# Reading a minibinder interface on a DUF4920 protein

A tryptophan on a helix is the most distinctive residue of this binding site, which also takes in several strands and a lysine-rich loop. The target is a DUF4920 domain-containing protein from Sphingobacteriaceae, and the binder is a 63-residue minibinder with three helices.

Target sequence: MKKITLMLLLVLIGLSYGSAQESGIPSAKSGVQYGKKIDQHQAIPVSKLEKSFGKDSTYNGKVEGVVVEVCKKKGCFMTLKREGSKEPVMVRFTDYTYFMPQDIVGKTVVVEGKAKLNTTSVAWQKHYAEDMGKSKEEIAKITKPKESITIVADGVIVK

Starting binder: GPPEDYYREQEEFFEEMFDRMMEEGATLEELEEFMEEYMPRYMPNFMYREMYPRLMRKWRRRQ

Folding the sequences together gives this model.
């Protein structure tokens, strides 16, 4: 029973997911590291990442951002805030060998790894919207490609 | 990259997490909650509609 308690699962007896058991993931205090050890030098903010992708639509390096969400079951992914109403950056972890604790939500972190920019065409978005049952009026508003960002992180530091 | 690669990566990720949760003894309710909470947010409906019953068949085979 070395796991961080998932007491927030509704049902620990009935509780939070995972019966609120300790997960063994260290609490997200300033300076705590997960995965491979990294340093914070040359980290760029998420807002600059959007303009930092190479011709192959990748960026290798360090990104600083605020954690918005962590997967409730085992911390298997997290998301970083993007400015405005843009879709958050999804962060997964190399080979699924380490995970995030729930208390990292709201913290500023530095992640090091490979970011990818994925562009979804107007045509693809319209097909998706039709599949979701959107109205003709909603679909007509889709006029620009959509950009989504993912990161596979080798390491994470809490600032 | 192309949208097919992105959605393939999303499918692979959620299936891997489902498999790990199942191997770690997650209940049917926990597996359903995971799929229903996260998968529709990260893939198109046609992929979700195909994956959900396929993952449930995988779970049933282990029972």
């Amino acid at each position: 029973m070395k796991k961080i308690t998932l007491m927030l699962l509704l049902v620990l007896i009935g509780l939070s997911y995972g019966s609120a058991q300790e997960s063994g993931i260290p609490s997200a205090k300033s300076g705590v590291q997960y995965g491979k050890k990294i340093d914070q030098h040359q980290a760029i903010p998420v807002s600059k990442l959007e303009k930092s992708f190479g011709k192959d639509s990748t960026y290798n390096g360090k990104v600083e951002g605020v954690v918005v969400e962590v997967c409730k079951k085992k911390g298997c992914f997290m998301t970083l805030k993007r400015e405005g109403s843009k879709e958050p950056v999804m962060v997964r972890f190399t080979d699924y060998t380490y995970f995030m604790p729930q208390d990292i939500v709201g913290k500023t972190v530095v992640v090091e790894g490979k970011a990818k920019l994925n562009t979804t065409s107007v045509a693809w978005q319209k097909h998706y919207a039709e599949d979701m049952g959107k109205s003709k009026e909603e679909i007509a508003k889709i006029t620009k490609p959509k950009e989504s960002i993912t990161i596979v992180a080798d390491g994470v530091i809490v600032k | 990259g192309p949208p097919e690669d992105y959605y393939r990566e999303q499918e692979e990720f959620f299936e891997e997490m489902f498999d790990r949760m199942m191997e770690e003894g997650a209940t049917l309710e926990e597996l359903e909650e995971f799929m229903e909470e996260y998968m529709p947010r990260y893939m198109p409906n046609f992929m979700y509609r195909e994956m959900y019953p396929r993952l449930m068949r995988k779970w049933r085979r282990r029972q």

All structures and binding effects described here are computed, not measured. Each mutant carries replacements in the binder and is compared with the current lead, initially the starting design.

## The central patch and neighbouring strands

What follows from M17L and N45Y, given that binder Met17 rests against target Cys76 and Tyr96, and the backbone of binder Asn45 hydrogen-bonds to target Asp131?

Prediction: The mutant ranks worse. Leucine keeps methionine's partners and tyrosine meets target Met132, but binder Gln10 loses its hydrogen bond to target Arg92. The branched leucine may disturb nearby packing.

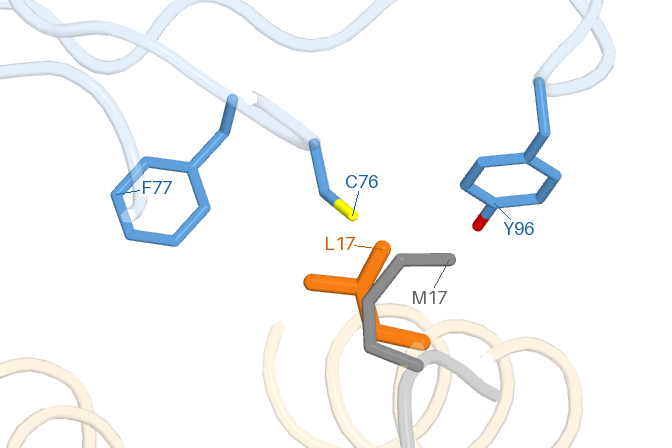
M17L beside target Cys76, Phe77 and Tyr96, with the old side chain gray, the new one orange and target residues blue. Dashes in these pictures mark polar contacts in a single prediction; only those that persist from model to model count as bonds in the text.

Binder Phe13 sits in a central patch formed by target Cys76, Phe77, Met90, Arg92 and Tyr96. Binder Tyr38 touches target Cys71 and Phe77 and hydrogen-bonds to the Lys72 backbone. How do F13H and Y38E fare?

Prediction: Predicted affinity is lower. Histidine hydrogen-bonds to target Tyr96 but loses Met90, and glutamate only grazes the surface. Both probably cover the nonpolar patch less well.

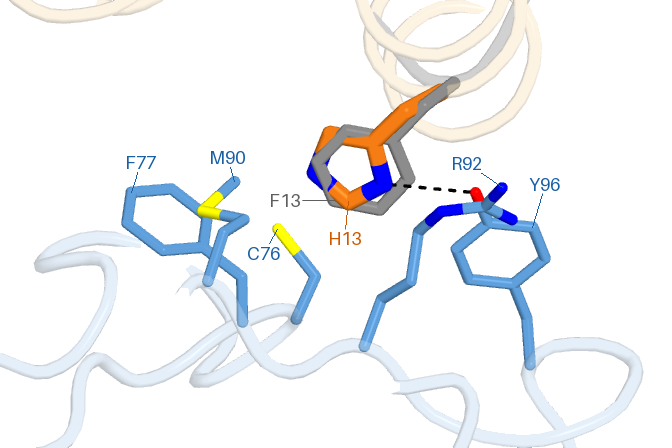
F13H among target Cys76, Phe77, Met90, Arg92 and Tyr96.

Binder Tyr6 lies across target Asn118, Ser148 and Thr150, while the backbone of binder Phe46 bonds to target Asp131. What do Y6N and F46R do?

Prediction: This pair is inferior by the score. Asparagine hydrogen-bonds to target Asn118 but gives up the other strand contacts, and arginine hardly reaches Asp131. A short side chain seems unable to span these strands.

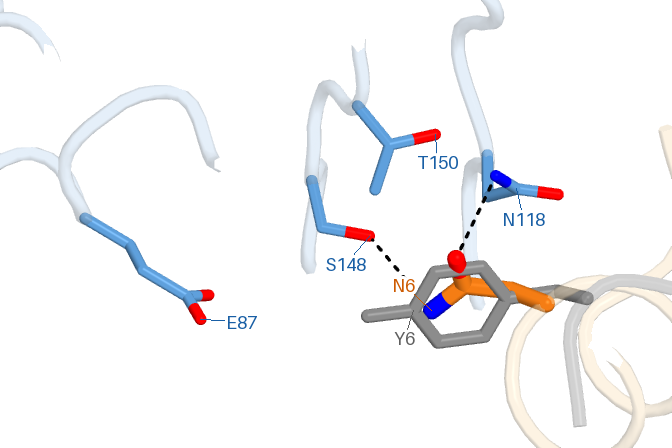
Y6N near target Asn118, Ser148 and Thr150.

Suppose that same strand-covering tyrosine takes Y6R, alongside R49E at a binder position with no steady target contact. What then?

Prediction: By the model, the mutant is far less likely to bind. It cannot be placed reliably on the target, so contacts offer no explanation.

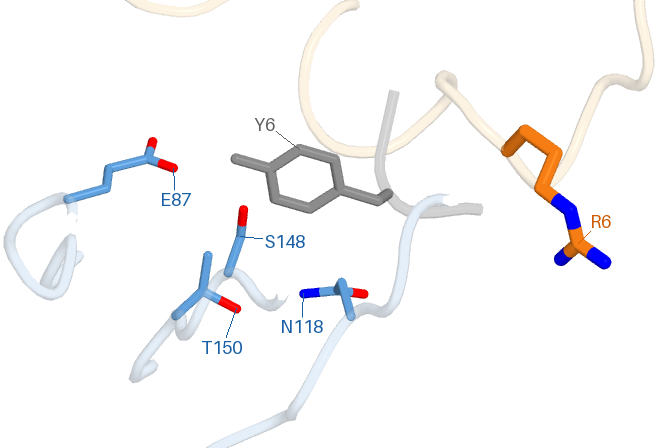
Y6R laid onto the earlier design's pose, near target Asn118, Ser148 and Thr150.

## The lysine-rich loop and adjoining patch

Binder Glu16 leans on target Tyr96, and binder Glu24 forms a salt bridge with target Lys74. Does shortening both, through E16S and E24D, matter?

Prediction: The mutant ranks about the same and is not carried forward. Serine still touches the target tyrosine and aspartate keeps the salt bridge, suggesting some freedom in side-chain length here.

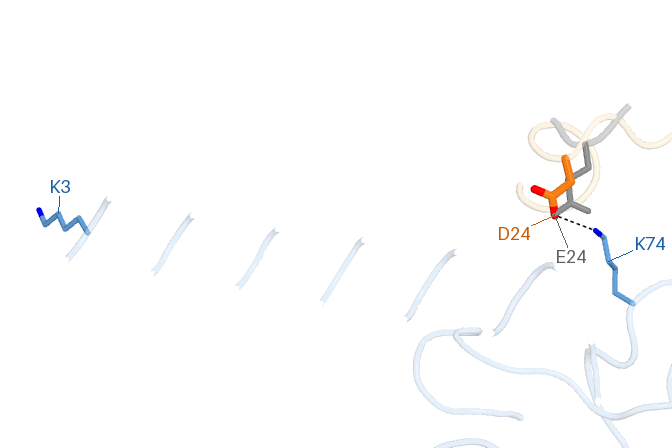
E24D beside target Lys74.

What about F13W and N45F, which enlarge the binder's ring in the central patch and replace the asparagine whose backbone bonds to target Asp131?

Prediction: The design is predicted to bind worse. Tryptophan retains most of the patch but loses target Met90, while the new phenylalanine meets target Met132. The larger ring may fit the patch less closely.

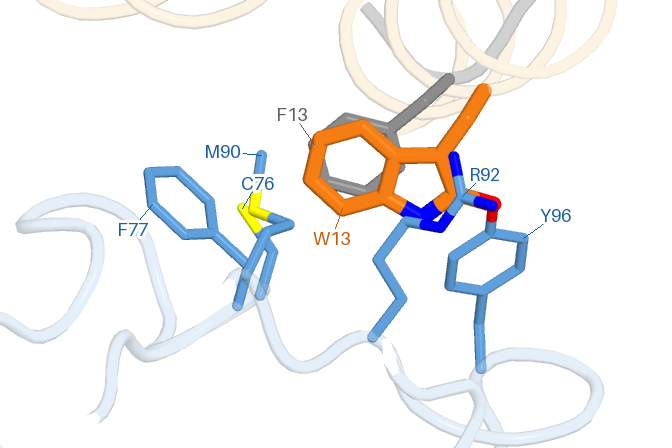
F13W among target Cys76, Phe77, Met90, Arg92 and Tyr96.

Binder Met17 contacts target Cys76 and Tyr96, and binder Tyr42 lies against target Phe77 and Met90. Where do M17D and Y42W leave the design?

Prediction: It ranks worse. Aspartate hydrogen-bonds to target Tyr96 but leaves Cys76, and tryptophan trades target Phe77 for Thr79 and Glu87. Either replacement could loosen the nonpolar centre.

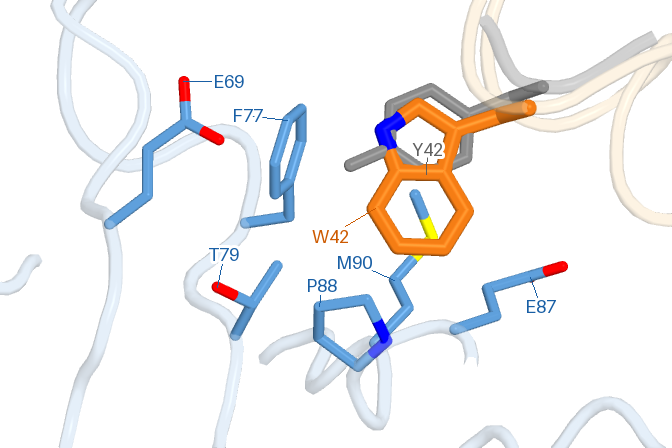
Y42W near target Phe77, Thr79, Glu87 and Met90.

On the binder's second helix, Phe34 touches target Cys71, while Arg49 on its third has no steady partner. What is the effect of F34I with R49S?

Prediction: Binding is less likely, by the model. Isoleucine only brushes target Lys72 and Lys73, and serine finds no partner. The binder shifts, losing its salt bridge to target Lys74 and hydrogen bond to Arg92, so the ring may help seat it.

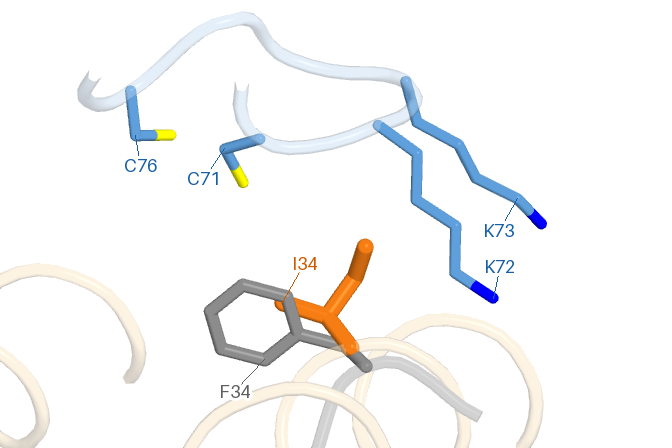
F34I beside target Cys71, Lys72, Lys73 and Cys76.

## The tryptophan site and the aromatic contacts

Binder Pro3, near the start of the first helix, rests on target Trp124, and binder Tyr42 contacts target Phe77 and Met90. How does the mutant with P3E and Y42F compare?

Prediction: Predicted affinity is far higher, and this mutant becomes the current lead. Glutamate lies against target Thr120 and Trp124, hydrogen-bonding to Trp124 and to the side chain and backbone of Ser121. Binder Tyr7 gains a hydrogen bond to target Thr120, and phenylalanine keeps the contacts at position 42. The new polar network may anchor the helix, though shedding a hydroxyl beside nonpolar residues could also help.

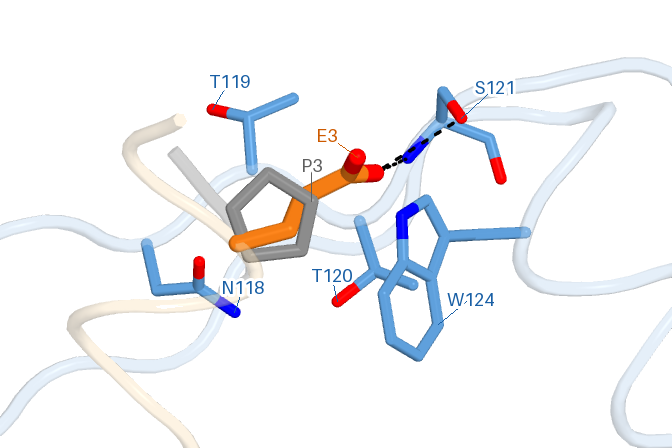
P3E beside target Thr120, Ser121 and Trp124.

In the current lead, Phe13 still fills the central patch, and Phe46 touches target Trp124 while bonding through its backbone to Asp131. What happens with F13L and F46Y?

Prediction: The mutant is far inferior by the score. No trustworthy binding arrangement emerges, so it is only a guess that leucine is too small to stand in for the ring.

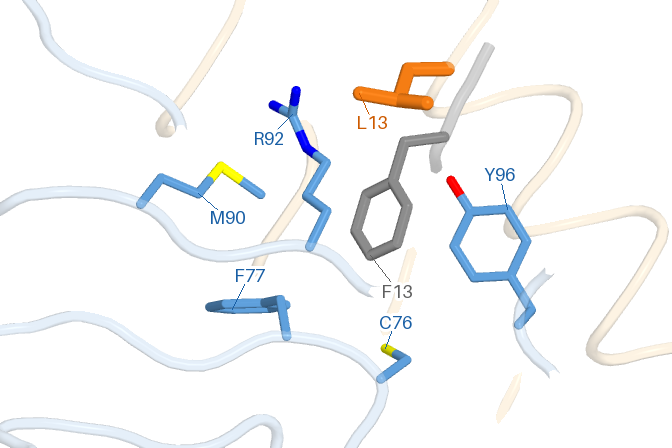
F13L with target Cys76, Phe77, Met90, Arg92 and Tyr96.

Binder Phe34 now contacts target Cys71 and Cys76, whereas Met43, in a binder loop, just skims target Tyr128. What comes of F34L and M43V?

Prediction: This design is predicted to bind far worse. Neither new side chain holds a steady target contact, and binder Phe46 parts from target Trp124. Like isoleucine, leucine apparently lacks the ring's reach toward the cysteines.

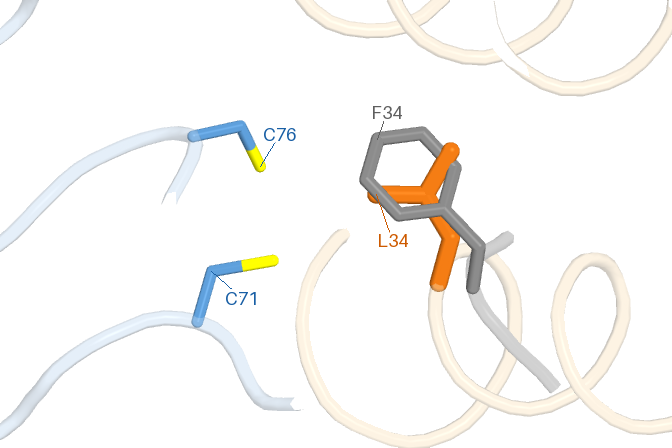
F34L near target Cys71 and Cys76.

How does the design respond to E3S and F13G, replacing the glutamate bonded to target Ser121 and Trp124 and the ring in the central patch?

Prediction: It ranks far worse. Serine bonds instead to target Asn118 and the Thr119 backbone, while glycine offers only a backbone hydrogen bond to target Tyr96. These bonds probably cannot make up for the vacated patch.

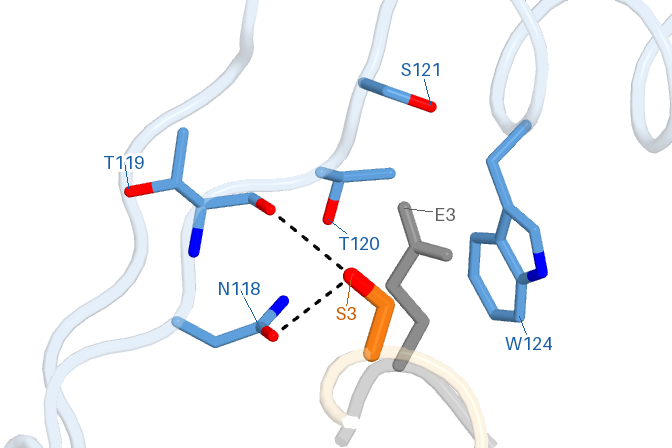
E3S beside target Asn118, Thr119, Ser121 and Trp124.

## The flanks of the interface

Binder Arg20 lies against target Tyr96 and hydrogen-bonds to its backbone, while binder Phe46 meets target Trp124 and Asp131. What results from R20S and F46G?

Prediction: The mutant is superior by the score, and both replacements join the current lead. Serine hydrogen-bonds to target Lys74, and glycine makes only glancing contact with target Tyr128 and Met132. Binder Met17 and Glu30 gain contacts with target Lys74 and Lys73 respectively, although binder Glu9 loses its salt bridge to target Arg92. Less bulk may let the binder settle against the lysine-rich loop.

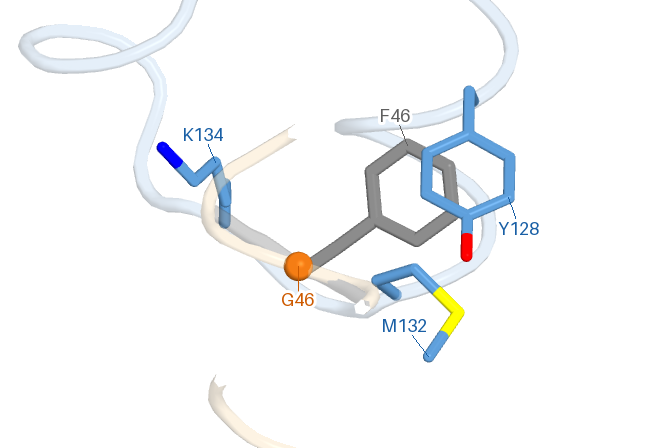
F46G near target Tyr128, Met132 and Lys134, with the old binder laid onto the new pose.

Binder Glu4 and Tyr7 both touch target Trp124, and the tyrosine also lies against and hydrogen-bonds to target Thr120. What do E4L and Y7L bring?

Prediction: Predicted affinity is lower. Binder Leu7 keeps the tryptophan contact but loses the threonine, and Leu4 scarcely reaches the target. Nonpolar character alone seems insufficient at this partly polar site.

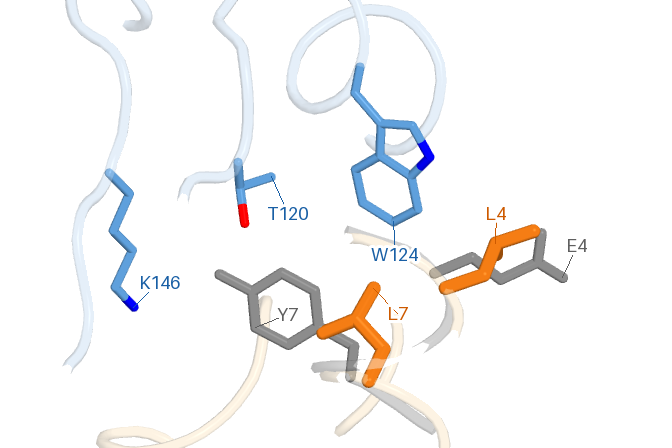
Y7L and E4L near target Thr120, Trp124 and Lys146.

## Along the binder's first helix

What if E4N and F13N put asparagine both beside target Trp124 and in place of the ring filling the central patch?

Prediction: By the model, binding is far less likely. Binder Asn4 keeps the tryptophan contact, but Asn13 engages only target Arg92. The binder shifts, and its Glu3, Tyr7 and Gln10 each lose hydrogen bonding, suggesting that the central ring helps position the whole helix.

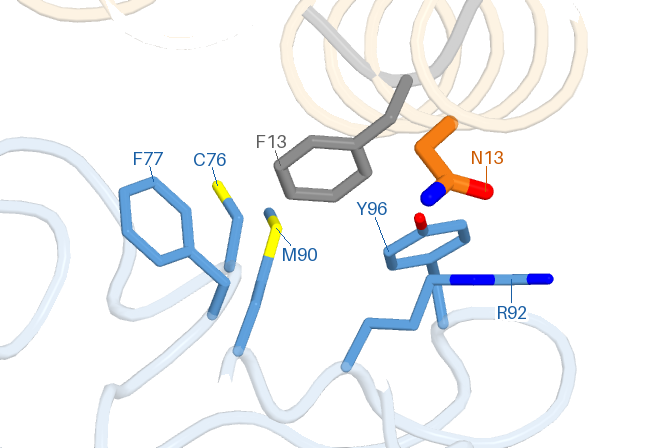
F13N among target Cys76, Phe77, Met90, Arg92 and Tyr96.

With binder Glu3 bonded to target Ser121 and binder Phe13 in the central patch, how do E3L and F13Q turn out?

Prediction: The pair ranks far worse. No dependable pose is available to explain this, though leucine's side chain cannot form hydrogen bonds and glutamine offers little nonpolar surface.

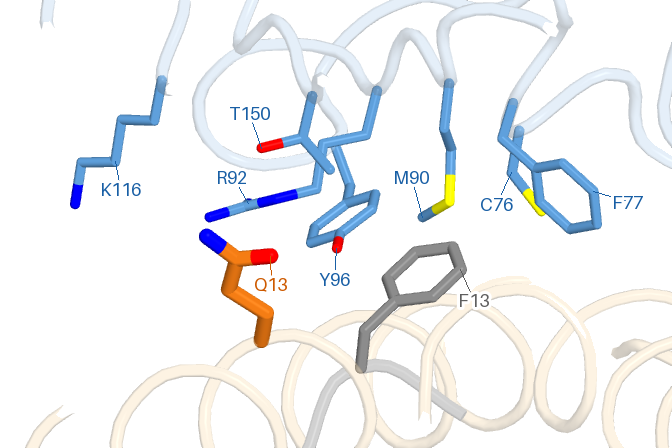
F13Q with target Cys76, Phe77, Met90, Arg92 and Tyr96.

Binder Gln10 hydrogen-bonds to target Arg92, and binder Met17 now reaches target Lys74, Cys76, Tyr96 and Phe99. What follows from Q10M and M17L?

Prediction: Predicted affinity is far lower. The new methionine touches target Met90 but forfeits the hydrogen bond, and leucine contacts only target Cys76 and Phe77. A branched side chain probably cannot follow the path of the flexible Met17.

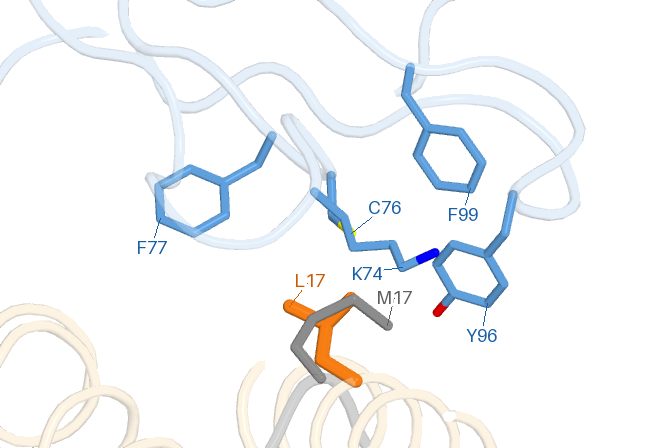
M17L among target Lys74, Cys76, Phe77, Tyr96 and Phe99.

E3P restores proline where glutamate bonds to target Ser121, and M17E puts a charge where methionine lies between target Lys74 and Tyr96. How does this combination do?

Prediction: It is predicted to bind far worse. Proline retains only target Trp124. The new glutamate forms a salt bridge with target Lys74 but leaves Tyr96 and Phe99, and that bridge seems too little to offset the lost packing and hydrogen bonds.

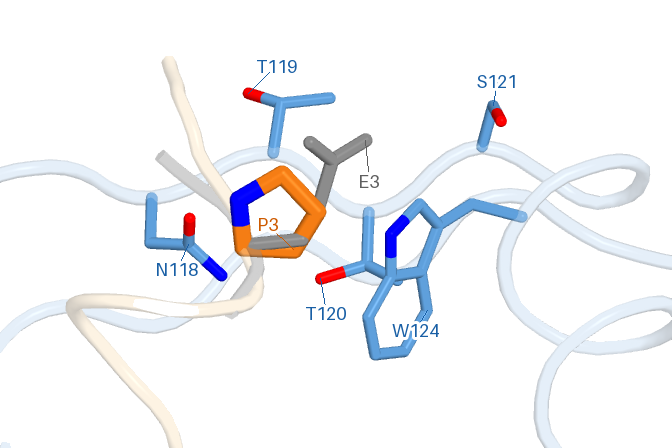
E3P beside target Thr120, Ser121 and Trp124.

## The interface as a whole

The best design overall carries P3E, R20S, Y42F and F46G. It ranks far better than the start, and its interface is predicted with confidence.

Final binder: GPEEDYYREQEEFFEEMFDSMMEEGATLEELEEFMEEYMPRFMPNGMYREMYPRLMRKWRRRQ

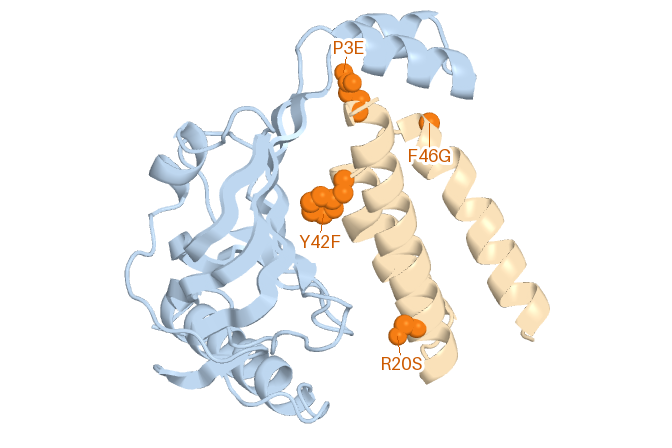
The final complex, with the target pale blue, the binder pale orange and side chains that differ from the start as orange spheres.

Because the replacements come in pairs, each position's role is an inference. At the centre, the predictions favor binder Phe13 and Phe42 against target Phe77 and Met90, with the flexible binder Met17 reaching target Tyr96 and Phe99. They also favor aromatic rings at binder positions 34 and 38, beside the target's cysteines, and at position 6, across its strands.

Around that centre, they favor well-placed polar groups: binder Glu3 for target Ser121, binder Tyr7 for target Thr120, and binder Gln10 for target Arg92. Either acidic residue at binder position 24 pairs with target Lys74, and the small binder residues Ser20 and Gly46 are favored together.

The predictions argue against making binder Phe13 larger, smaller or more polar, putting branched or acidic residues at position 17, exchanging the ring at 34 for an aliphatic chain, or trading the first helix's hydrogen-bonding side chains for nonpolar ones.